Target, a bacterial ASCH domain-containing protein: MTKTTHSSAQALWQGFIQNNPEYKNKPLPVVCYFCDNQLDADTCAQLTVEGIKQATSTSLWWFETYKEPLPQNGDLYIITNWNGQAKAIIQTTKVEQVPFKDITPEYAHIEGEGDKSLDYWKKVHWDYYGREMKAKGSEPTEDMIIVCEYFKTVWK

Starting design, a 67-residue minibinder: DEELSDEELFAALRENWPNNLNAARRLASIEAAGARATLLSLSDEEFARFVADFPELRRVLERVKSQ

Folding the sequences together gives this model.
Amino acid sequence: MTKTTHSSAQALWQGFIQNNPEYKNKPLPVVCYFCDNQLDADTCAQLTVEGIKQATSTSLWWFETYKEPLPQNGDLYIITNWNGQAKAIIQTTKVEQVPFKDITPEYAHIEGEGDKSLDYWKKVHWDYYGREMKAKGSEPTEDMIIVCEYFKTVWK
Amino acid sequence: DEELSDEELFAALRENWPNNLNAARRLASIEAAGARATLLSLSDEEFARFVADFPELRRVLERVKSQ
Repeated sequence: MTKTTHSSAQALWQGFIQNNPEYKNKPLPVVCYFCDNQLDADTCAQLTVEGIKQATSTSLWWFETYKEPLPQNGDLYIITNWNGQAKAIIQTTKVEQVPFKDITPEYAHIEGEGDKSLDYWKKVHWDYYGREMKAKGSEPTEDMIIVCEYFKTVWK
Repeated sequence: DEELSDEELFAALRENWPNNLNAARRLASIEAAGARATLLSLSDEEFARFVADFPELRRVLERVKSQ
């Protein structure tokens, strides 16, 4: 994270805590963008600002492989575009573990990416999880558990 | 080459670290656990995979391993 990104995030955070003083003494949240390329990161940041993107999905395998704690309700994130300009603050509202085969059209719509269809969601996420897992000698399955992280945009 | 302080090591990692959600999670955990301790605890195979995940950090990471 560059100094320019940090300054952008800090400015957005200061605006938020002035209007939400219960967070005044909390550390700066994790600062990140969605996706792994500029077009998608900028698109997902805008969808988040608009309240259209309301979820993100990481495989349980990822958390177990990298020994990372599961996300918790109430966790805050500062979402940037690709270039590190802070665009929104989101707050986790629910975390569910759901087998890939059981992901619903309603959840795909809540995540809000592409055409918001289940078919698009499954294609993109299967390919993504497959790439992650292959690098570590594993492969995706229909039974693999997805950590469904629901969120709302609380500041922009 | 001089040894990096713990603060200098973390600053170098942060400056060159990918900023996507899951990478940012990993960096936050490394900060909390101590970056030097985390990197020194890796087996040679684990370290090689870590360097492969973060090629821009190769020189910084290799300095830590050689210390």

The site has two neighboring parts. At the first, a binder loop and the start of helix 2 lie along target Cys32 and Tyr33, pairing backbone to backbone with Tyr33. At the second, binder helix 2 faces the target's aromatic Trp62, Phe63 and Tyr66 and its acidic Glu68 and Glu149.

Nothing here is measured in a lab: structures and outcomes alike come from computation. Each variant makes two changes to the reference, the best binder so far, and is dropped unless it takes over that role.

## Variant 1: R14V and L21A

Binder Arg14, in helix 1, contacts target Met1. Leu21, in helix 2, rests on target Cys32 and Tyr77 and makes a backbone hydrogen bond with Tyr33. Computed binding goes down sharply, and no reliable pose emerges. Alanine may be too small to fill the space leucine occupies.

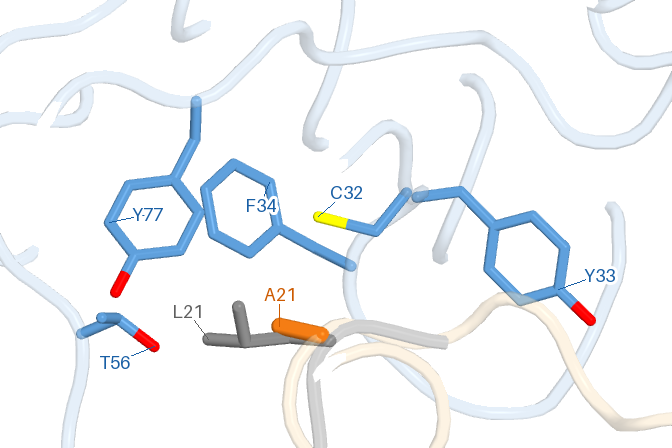
L21A beside target Cys32, Tyr33 and Tyr77, with the old side chain in gray, the new one in orange and target residues in blue. Only one of the repeated predictions is pictured each time, with dashes for its possible hydrogen bonds; the description keeps to bonds found in a majority of the models.

## Variant 2: R14V and R25M

The Arg14 change returns with one at helix 2's Arg25, which lies against target Trp62 and Phe63, hydrogen-bonds to Tyr77 and forms a salt bridge with Glu149. The modelled interface deteriorates. Met25 keeps the aromatic contacts but loses the polar ones, a likely cost. Val14 still touches target Met1, and the surviving pose casts suspicion on L21A in variant 1.

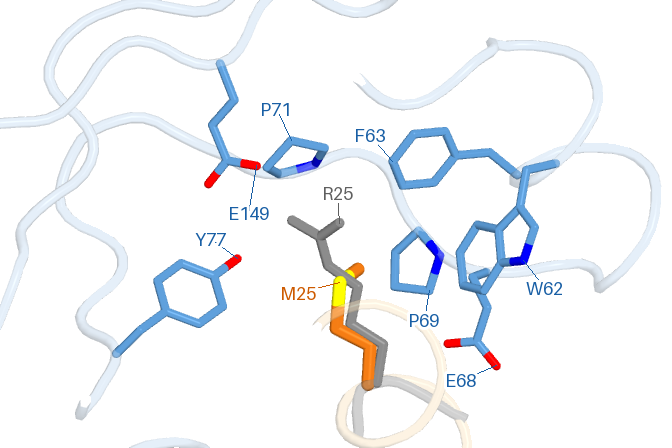
R25M among target Trp62, Phe63, Tyr77 and Glu149.

## Variant 3: N22R and R26F

In helix 2, binder Asn22 touches target Trp62, while Arg26 spans Trp62, Tyr66 and Glu68. This variant underperforms in silico. Arg22 reaches target Ser57, Thr58 and Glu132, but Phe26 keeps only Tyr66, and binder Ser29 loses its bond to Glu68. Even a new salt bridge, here to Glu132, does not guarantee a gain.

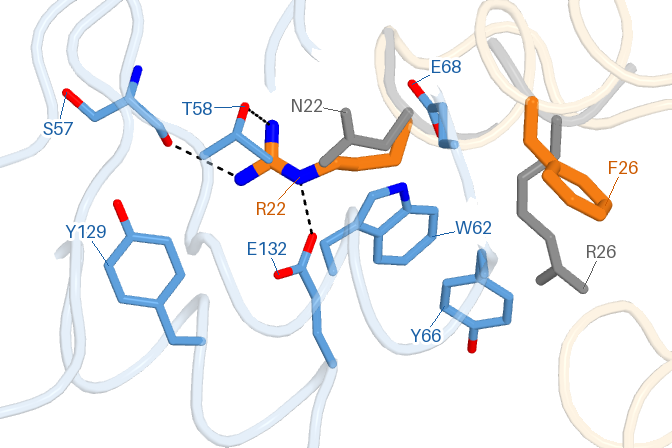
N22R and R26F near target Thr58, Trp62, Tyr66 and Glu132.

## Variant 4: N19Q and D53R

The binder's loop residue Asn19 touches target Met1 and pairs with the Tyr33 backbone. Asp53, in helix 4, only grazes target Tyr66 and Lys136. Predicted binding is greatly reduced, leaving the pose uncertain. A longer amide might disturb the loop, or arginine might repel Lys136.

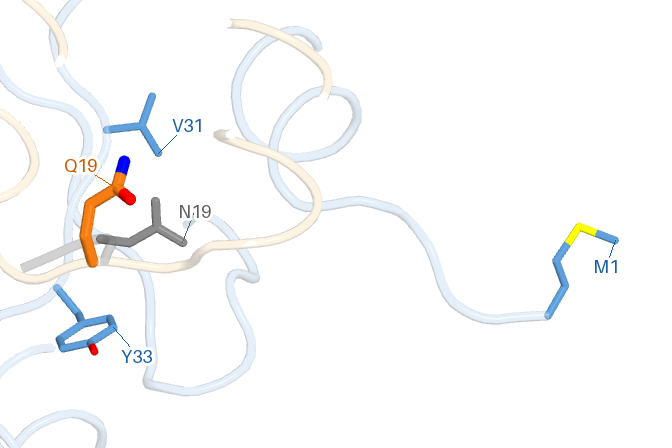
N19Q next to target Met1, Val31 and Tyr33.

## Variant 5: R25L and D53Q

These changes replace binder Arg25, the partner of target Tyr77 and Glu149, and Asp53, at the rim near target Lys136. The modelled interface deteriorates severely, with no dependable placement. Like methionine, leucine cannot supply arginine's charge or side-chain hydrogen bonds, though D53Q may contribute too.

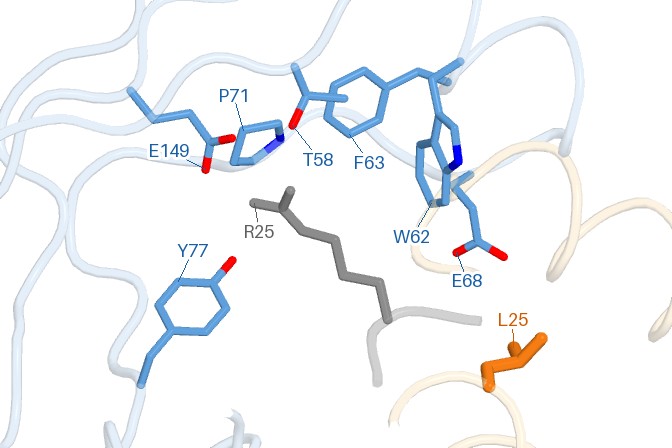
R25L overlaid on the reference pose, near target Phe63, Tyr77 and Glu149.

## Variant 6: N20D and S29A

Binder Asn20, in the loop, leans on target Tyr33, and Ser29, in helix 2, hydrogen-bonds to target Glu68. Computed binding drops steeply, and the pose is unresolved. Aspartate preserves asparagine's shape, so its charge is a plausible culprit, alongside the missing serine hydroxyl.

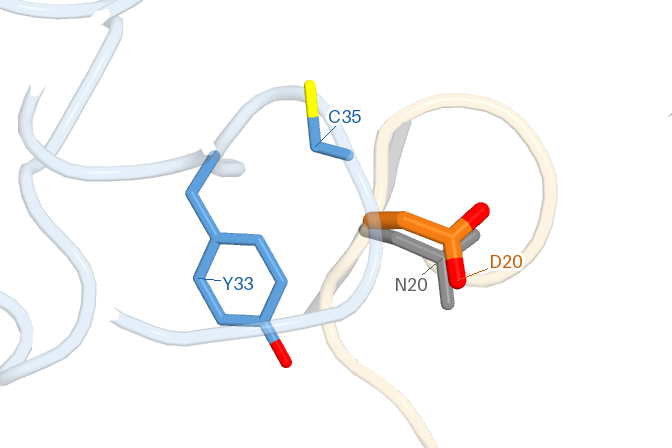
N20D beside target Tyr33 and Cys35.

## Variant 7: L21K and N22R

Binder Leu21 covers target Cys32 and Tyr77, and its neighbor Asn22 meets Trp62. The variant badly underperforms in silico and has no trustworthy pose. Since N22R allows a pose in variant 3, suspicion falls on lysine, whose charge is costly to bury in a nonpolar patch.

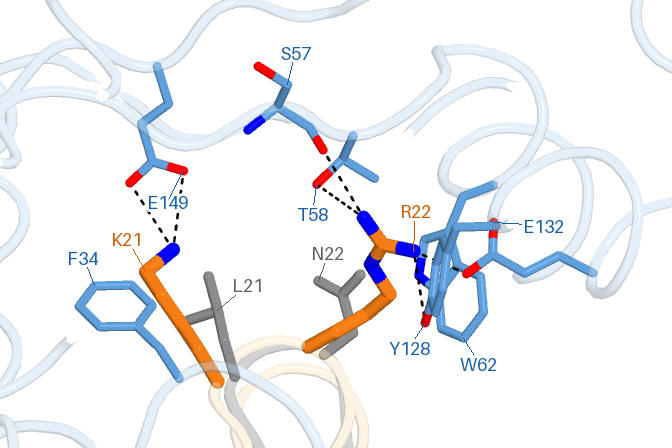
L21K and N22R near target Phe34, Thr58, Trp62 and Glu132.

## Variant 8: L21I and R26F

The changes fall on binder Leu21, over target Cys32 and Tyr77, and Arg26, across Trp62, Tyr66 and Glu68. Predicted binding is improved, and this variant becomes the reference.

Ile21 keeps leucine's contacts and adds target Phe34. Phe26 lies against target Tyr66 and Glu68, bonding to the latter through its backbone. Elsewhere, binder Trp17 settles onto target Trp62 and Tyr66, and Asn19 bonds to the Val31 backbone. Better nonpolar packing probably outweighs losses such as the Ser29 bond, but neither change can be credited alone.

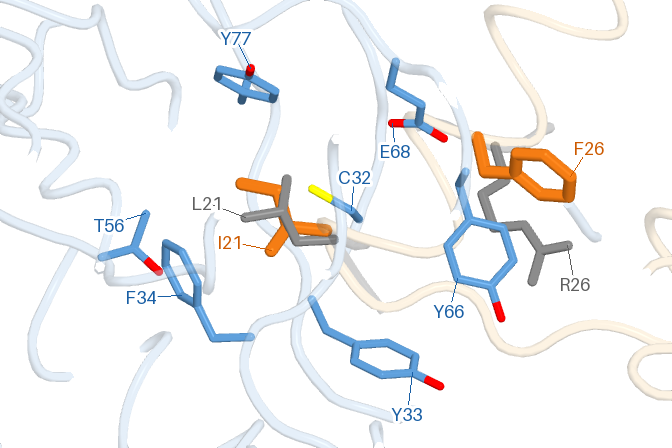
L21I and R26F with target Cys32, Phe34, Tyr66, Glu68 and Tyr77.

## Variant 9: W17I and F26H

The binder's loop residue Trp17 now contacts target Trp62 and Tyr66, while Phe26 contacts Tyr66 and Glu68. A large fall in computed binding follows. His26 touches all three and hydrogen-bonds to Glu68, but Ile17 makes no lasting contact. Breaking up the aromatic cluster may cost more than histidine returns.

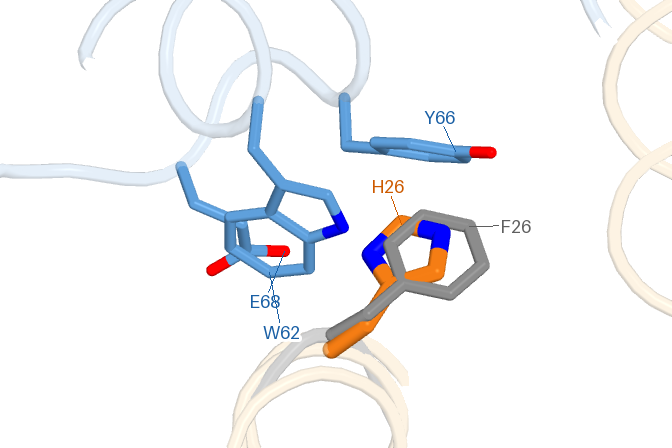
F26H against target Trp62, Tyr66 and Glu68.

## Variant 10: A23T and F26R

Binder Ala23, in helix 2, just brushes target Trp62, and Phe26 sits on Tyr66 and Glu68. The modelled interface deteriorates markedly. Arg26 keeps both partners, but Thr23 finds none, and binder Trp17 leaves the target's aromatic rings. Phe26 may help hold that cluster together; threonine also suits a helix less well than alanine.

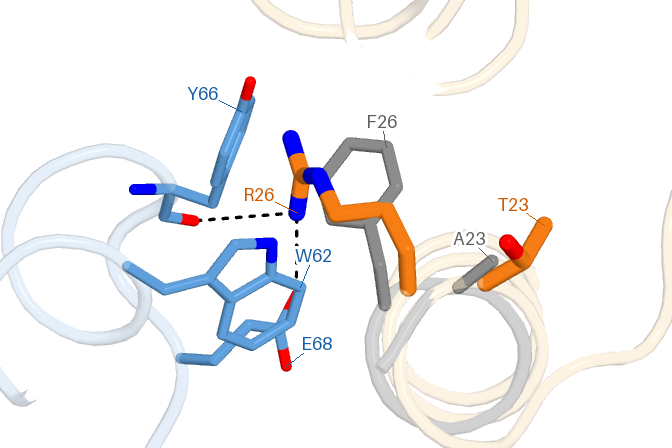
F26R and A23T facing target Trp62, Tyr66 and Glu68.

## Variant 11: N19R and A28V

Binder Asn19 hydrogen-bonds to target Val31 and Tyr33, whereas Ala28, in helix 2, scarcely reaches Val30. Predicted binding is heavily reduced, without a credible pose. As in variant 4, a longer residue at 19 may fit poorly against the target backbone, although valine could also strain the helix.

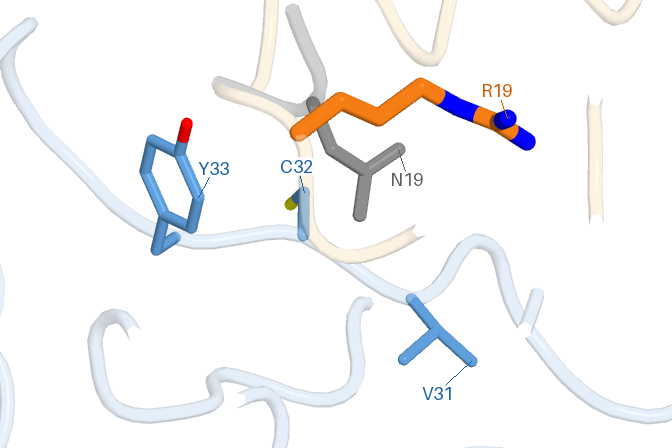
N19R alongside target Val31, Cys32 and Tyr33.

## Variant 12: N20D and I21T

Binder Asn20 touches target Tyr33 and bonds to the Cys35 backbone, while Ile21 nestles among Cys32, Phe34 and Tyr77. Computed binding goes far down, and no pose is well supported. Aspartate lacks the amide's hydrogen-bond donor, and threonine is smaller and more polar than isoleucine. Either could be responsible.

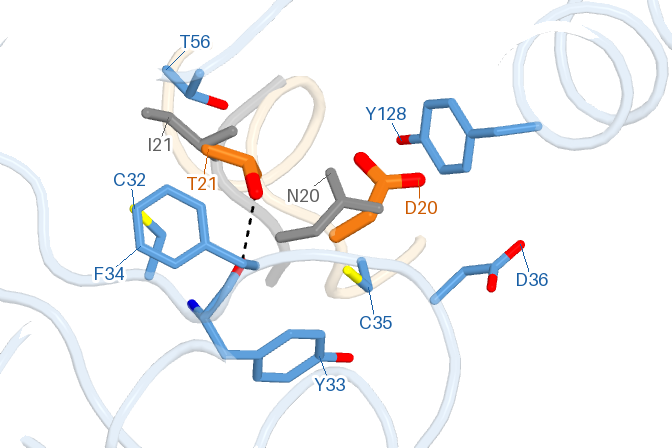
I21T and N20D near target Cys32, Tyr33, Phe34 and Cys35.

## Variant 13: N22Q and F26W

In the reference, binder Asn22 touches target Trp62 and hydrogen-bonds to Thr58 and Glu132; Phe26 meets Tyr66 and Glu68. In silico, the variant underperforms by a wide margin. Gln22 trades Glu132 for target Tyr128, Trp26 keeps only Tyr66, and binder Trp17 loses its aromatic partners. The larger side chains may crowd this face.

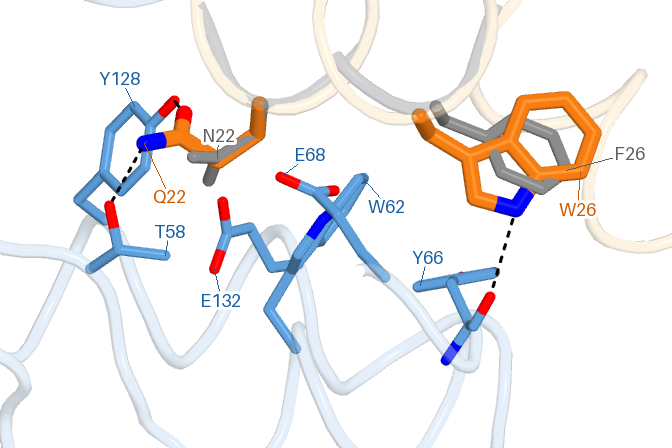
N22Q and F26W around target Thr58, Trp62, Tyr66 and Tyr128.

## Variant 14: F26R and E46Y

Binder Phe26, on target Tyr66 and Glu68, reverts to arginine, and Glu46 in helix 4, salt-bridged to target Lys67, becomes tyrosine. Predicted binding is much reduced. Arg26 spans target Trp62, Tyr66 and Glu68, but Tyr46 has no stable partner, and binder Trp17 again disengages. Both the lost salt bridge and the loosened cluster probably matter.

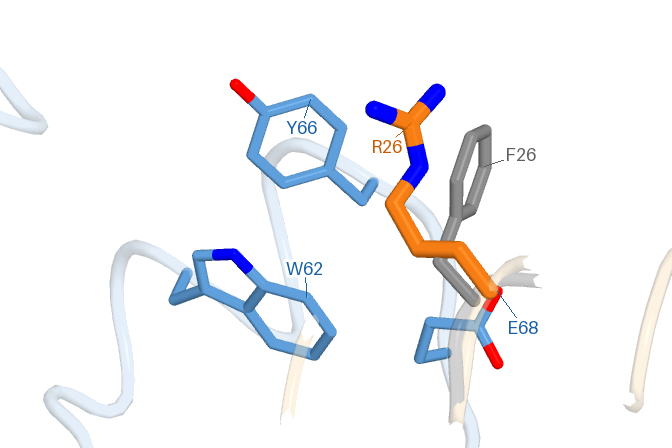
F26R beside target Trp62, Tyr66 and Glu68.

## Variant 15: W17F and T38Y

Binder Trp17 rests on target Trp62 and Tyr66, while Thr38, in helix 3, has no consistent target contact. The modelled interface improves, making this the new reference.

Phe17 retains only Trp62, and Tyr38 also stays off the target. However, binder Asn20 gains a hydrogen bond to target Tyr128, and Asn22 and Ala23 make new contacts with Trp62. The smaller ring may let helix 2 seat better, though an indirect effect of Tyr38 remains possible.

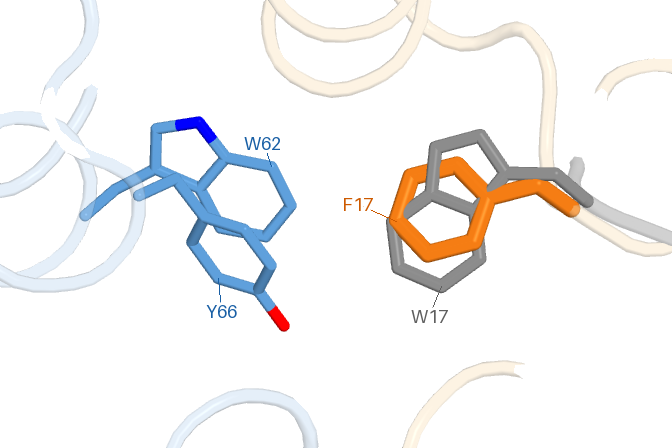
W17F near target Trp62 and Tyr66.

## Variant 16: I21F and N22R

Binder Ile21 sits among target Cys32, Phe34 and Tyr77, and Asn22 engages Thr58, Trp62 and Glu132. Computed binding goes down. Phe21 adds target Thr56, and Arg22 reaches Ser57 and Tyr128 and forms a salt bridge with Glu132. Yet binder Phe17 leaves Trp62 and Asn19 loses a bond to Tyr33, suggesting that the extra bulk displaces the loop.

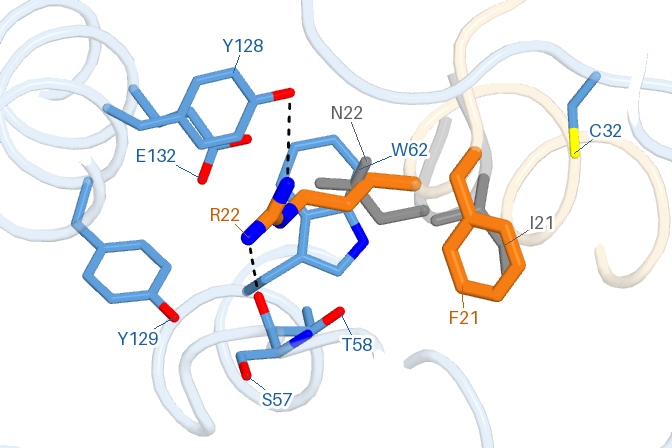
N22R and I21F near target Cys32, Trp62, Tyr128 and Glu132.

## Variant 17: N20A and E46L

Binder Asn20 touches target Tyr33 and bonds to Tyr128, while Glu46 pairs with Lys67. The modelled interface deteriorates drastically, and the binder's placement becomes uncertain. Both replacements are nonpolar, so the likely cost is losing polar links at separate parts of the site.

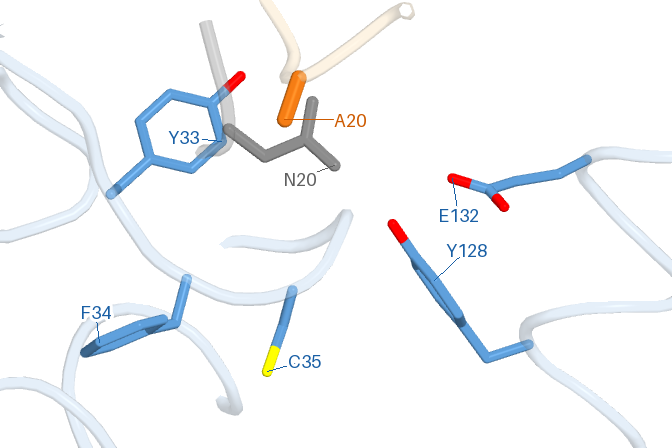
N20A overlaid on the reference pose, near target Tyr33, Cys35 and Tyr128.

## Variant 18: A24I and D53V

Binder Ala24, in helix 2, lightly skims target Val30, Val31 and Cys32. Asp53 by now hydrogen-bonds to target Tyr66 and forms a salt bridge with Lys136. Predicted binding is strongly reduced. Ile24 presses on target Val30 and Cys32, and Val53 on Ala135 and Lys136, but this packing apparently cannot replace aspartate's polar bonds. Binder Phe17 also loses Trp62.

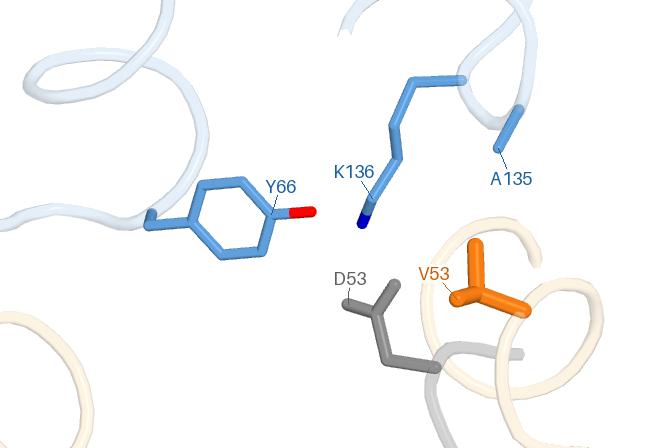
D53V beside target Tyr66, Ala135 and Lys136.

## The resulting design

The best design is variant 15, carrying W17F, L21I, R26F and T38Y. It far outperforms the starting design in silico, and its interface is predicted with confidence.

Final sequence: DEELSDEELFAALRENFPNNINAARFLASIEAAGARAYLLSLSDEEFARFVADFPELRRVLERVKSQ

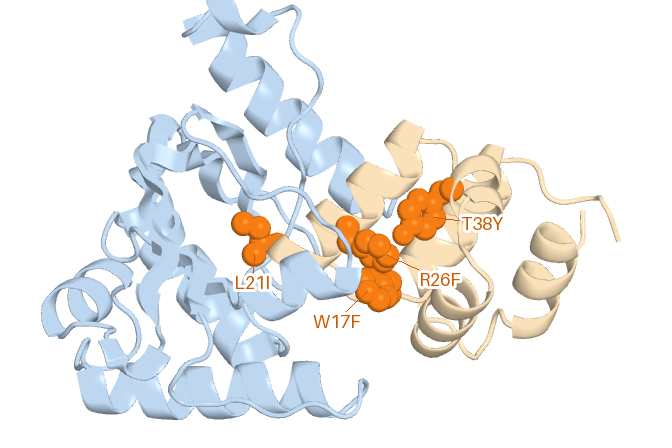
The final complex, with the target in pale blue, the binder in pale orange and side chains that differ from the start as orange spheres.

Because changes come in pairs, single-position preferences are inferences. Along target Val31 to Phe34, the predictions favor asparagines at binder positions 19 and 20 and a medium-sized hydrophobic residue, preferably isoleucine, at 21. Around target Trp62 and Tyr66, they favor phenylalanines at 17 and 26, a compact Asn22, and alanine at 23 and nearby 24. They also favor three charged binder residues: Arg25 for target Glu68 and Glu149, Glu46 for Lys67, and Asp53 for Lys136.

The predictions argue against small or polar residues at binder position 21, longer side chains at 19 and 22, aspartate or alanine at 20, and trading salt bridges for nonpolar bulk.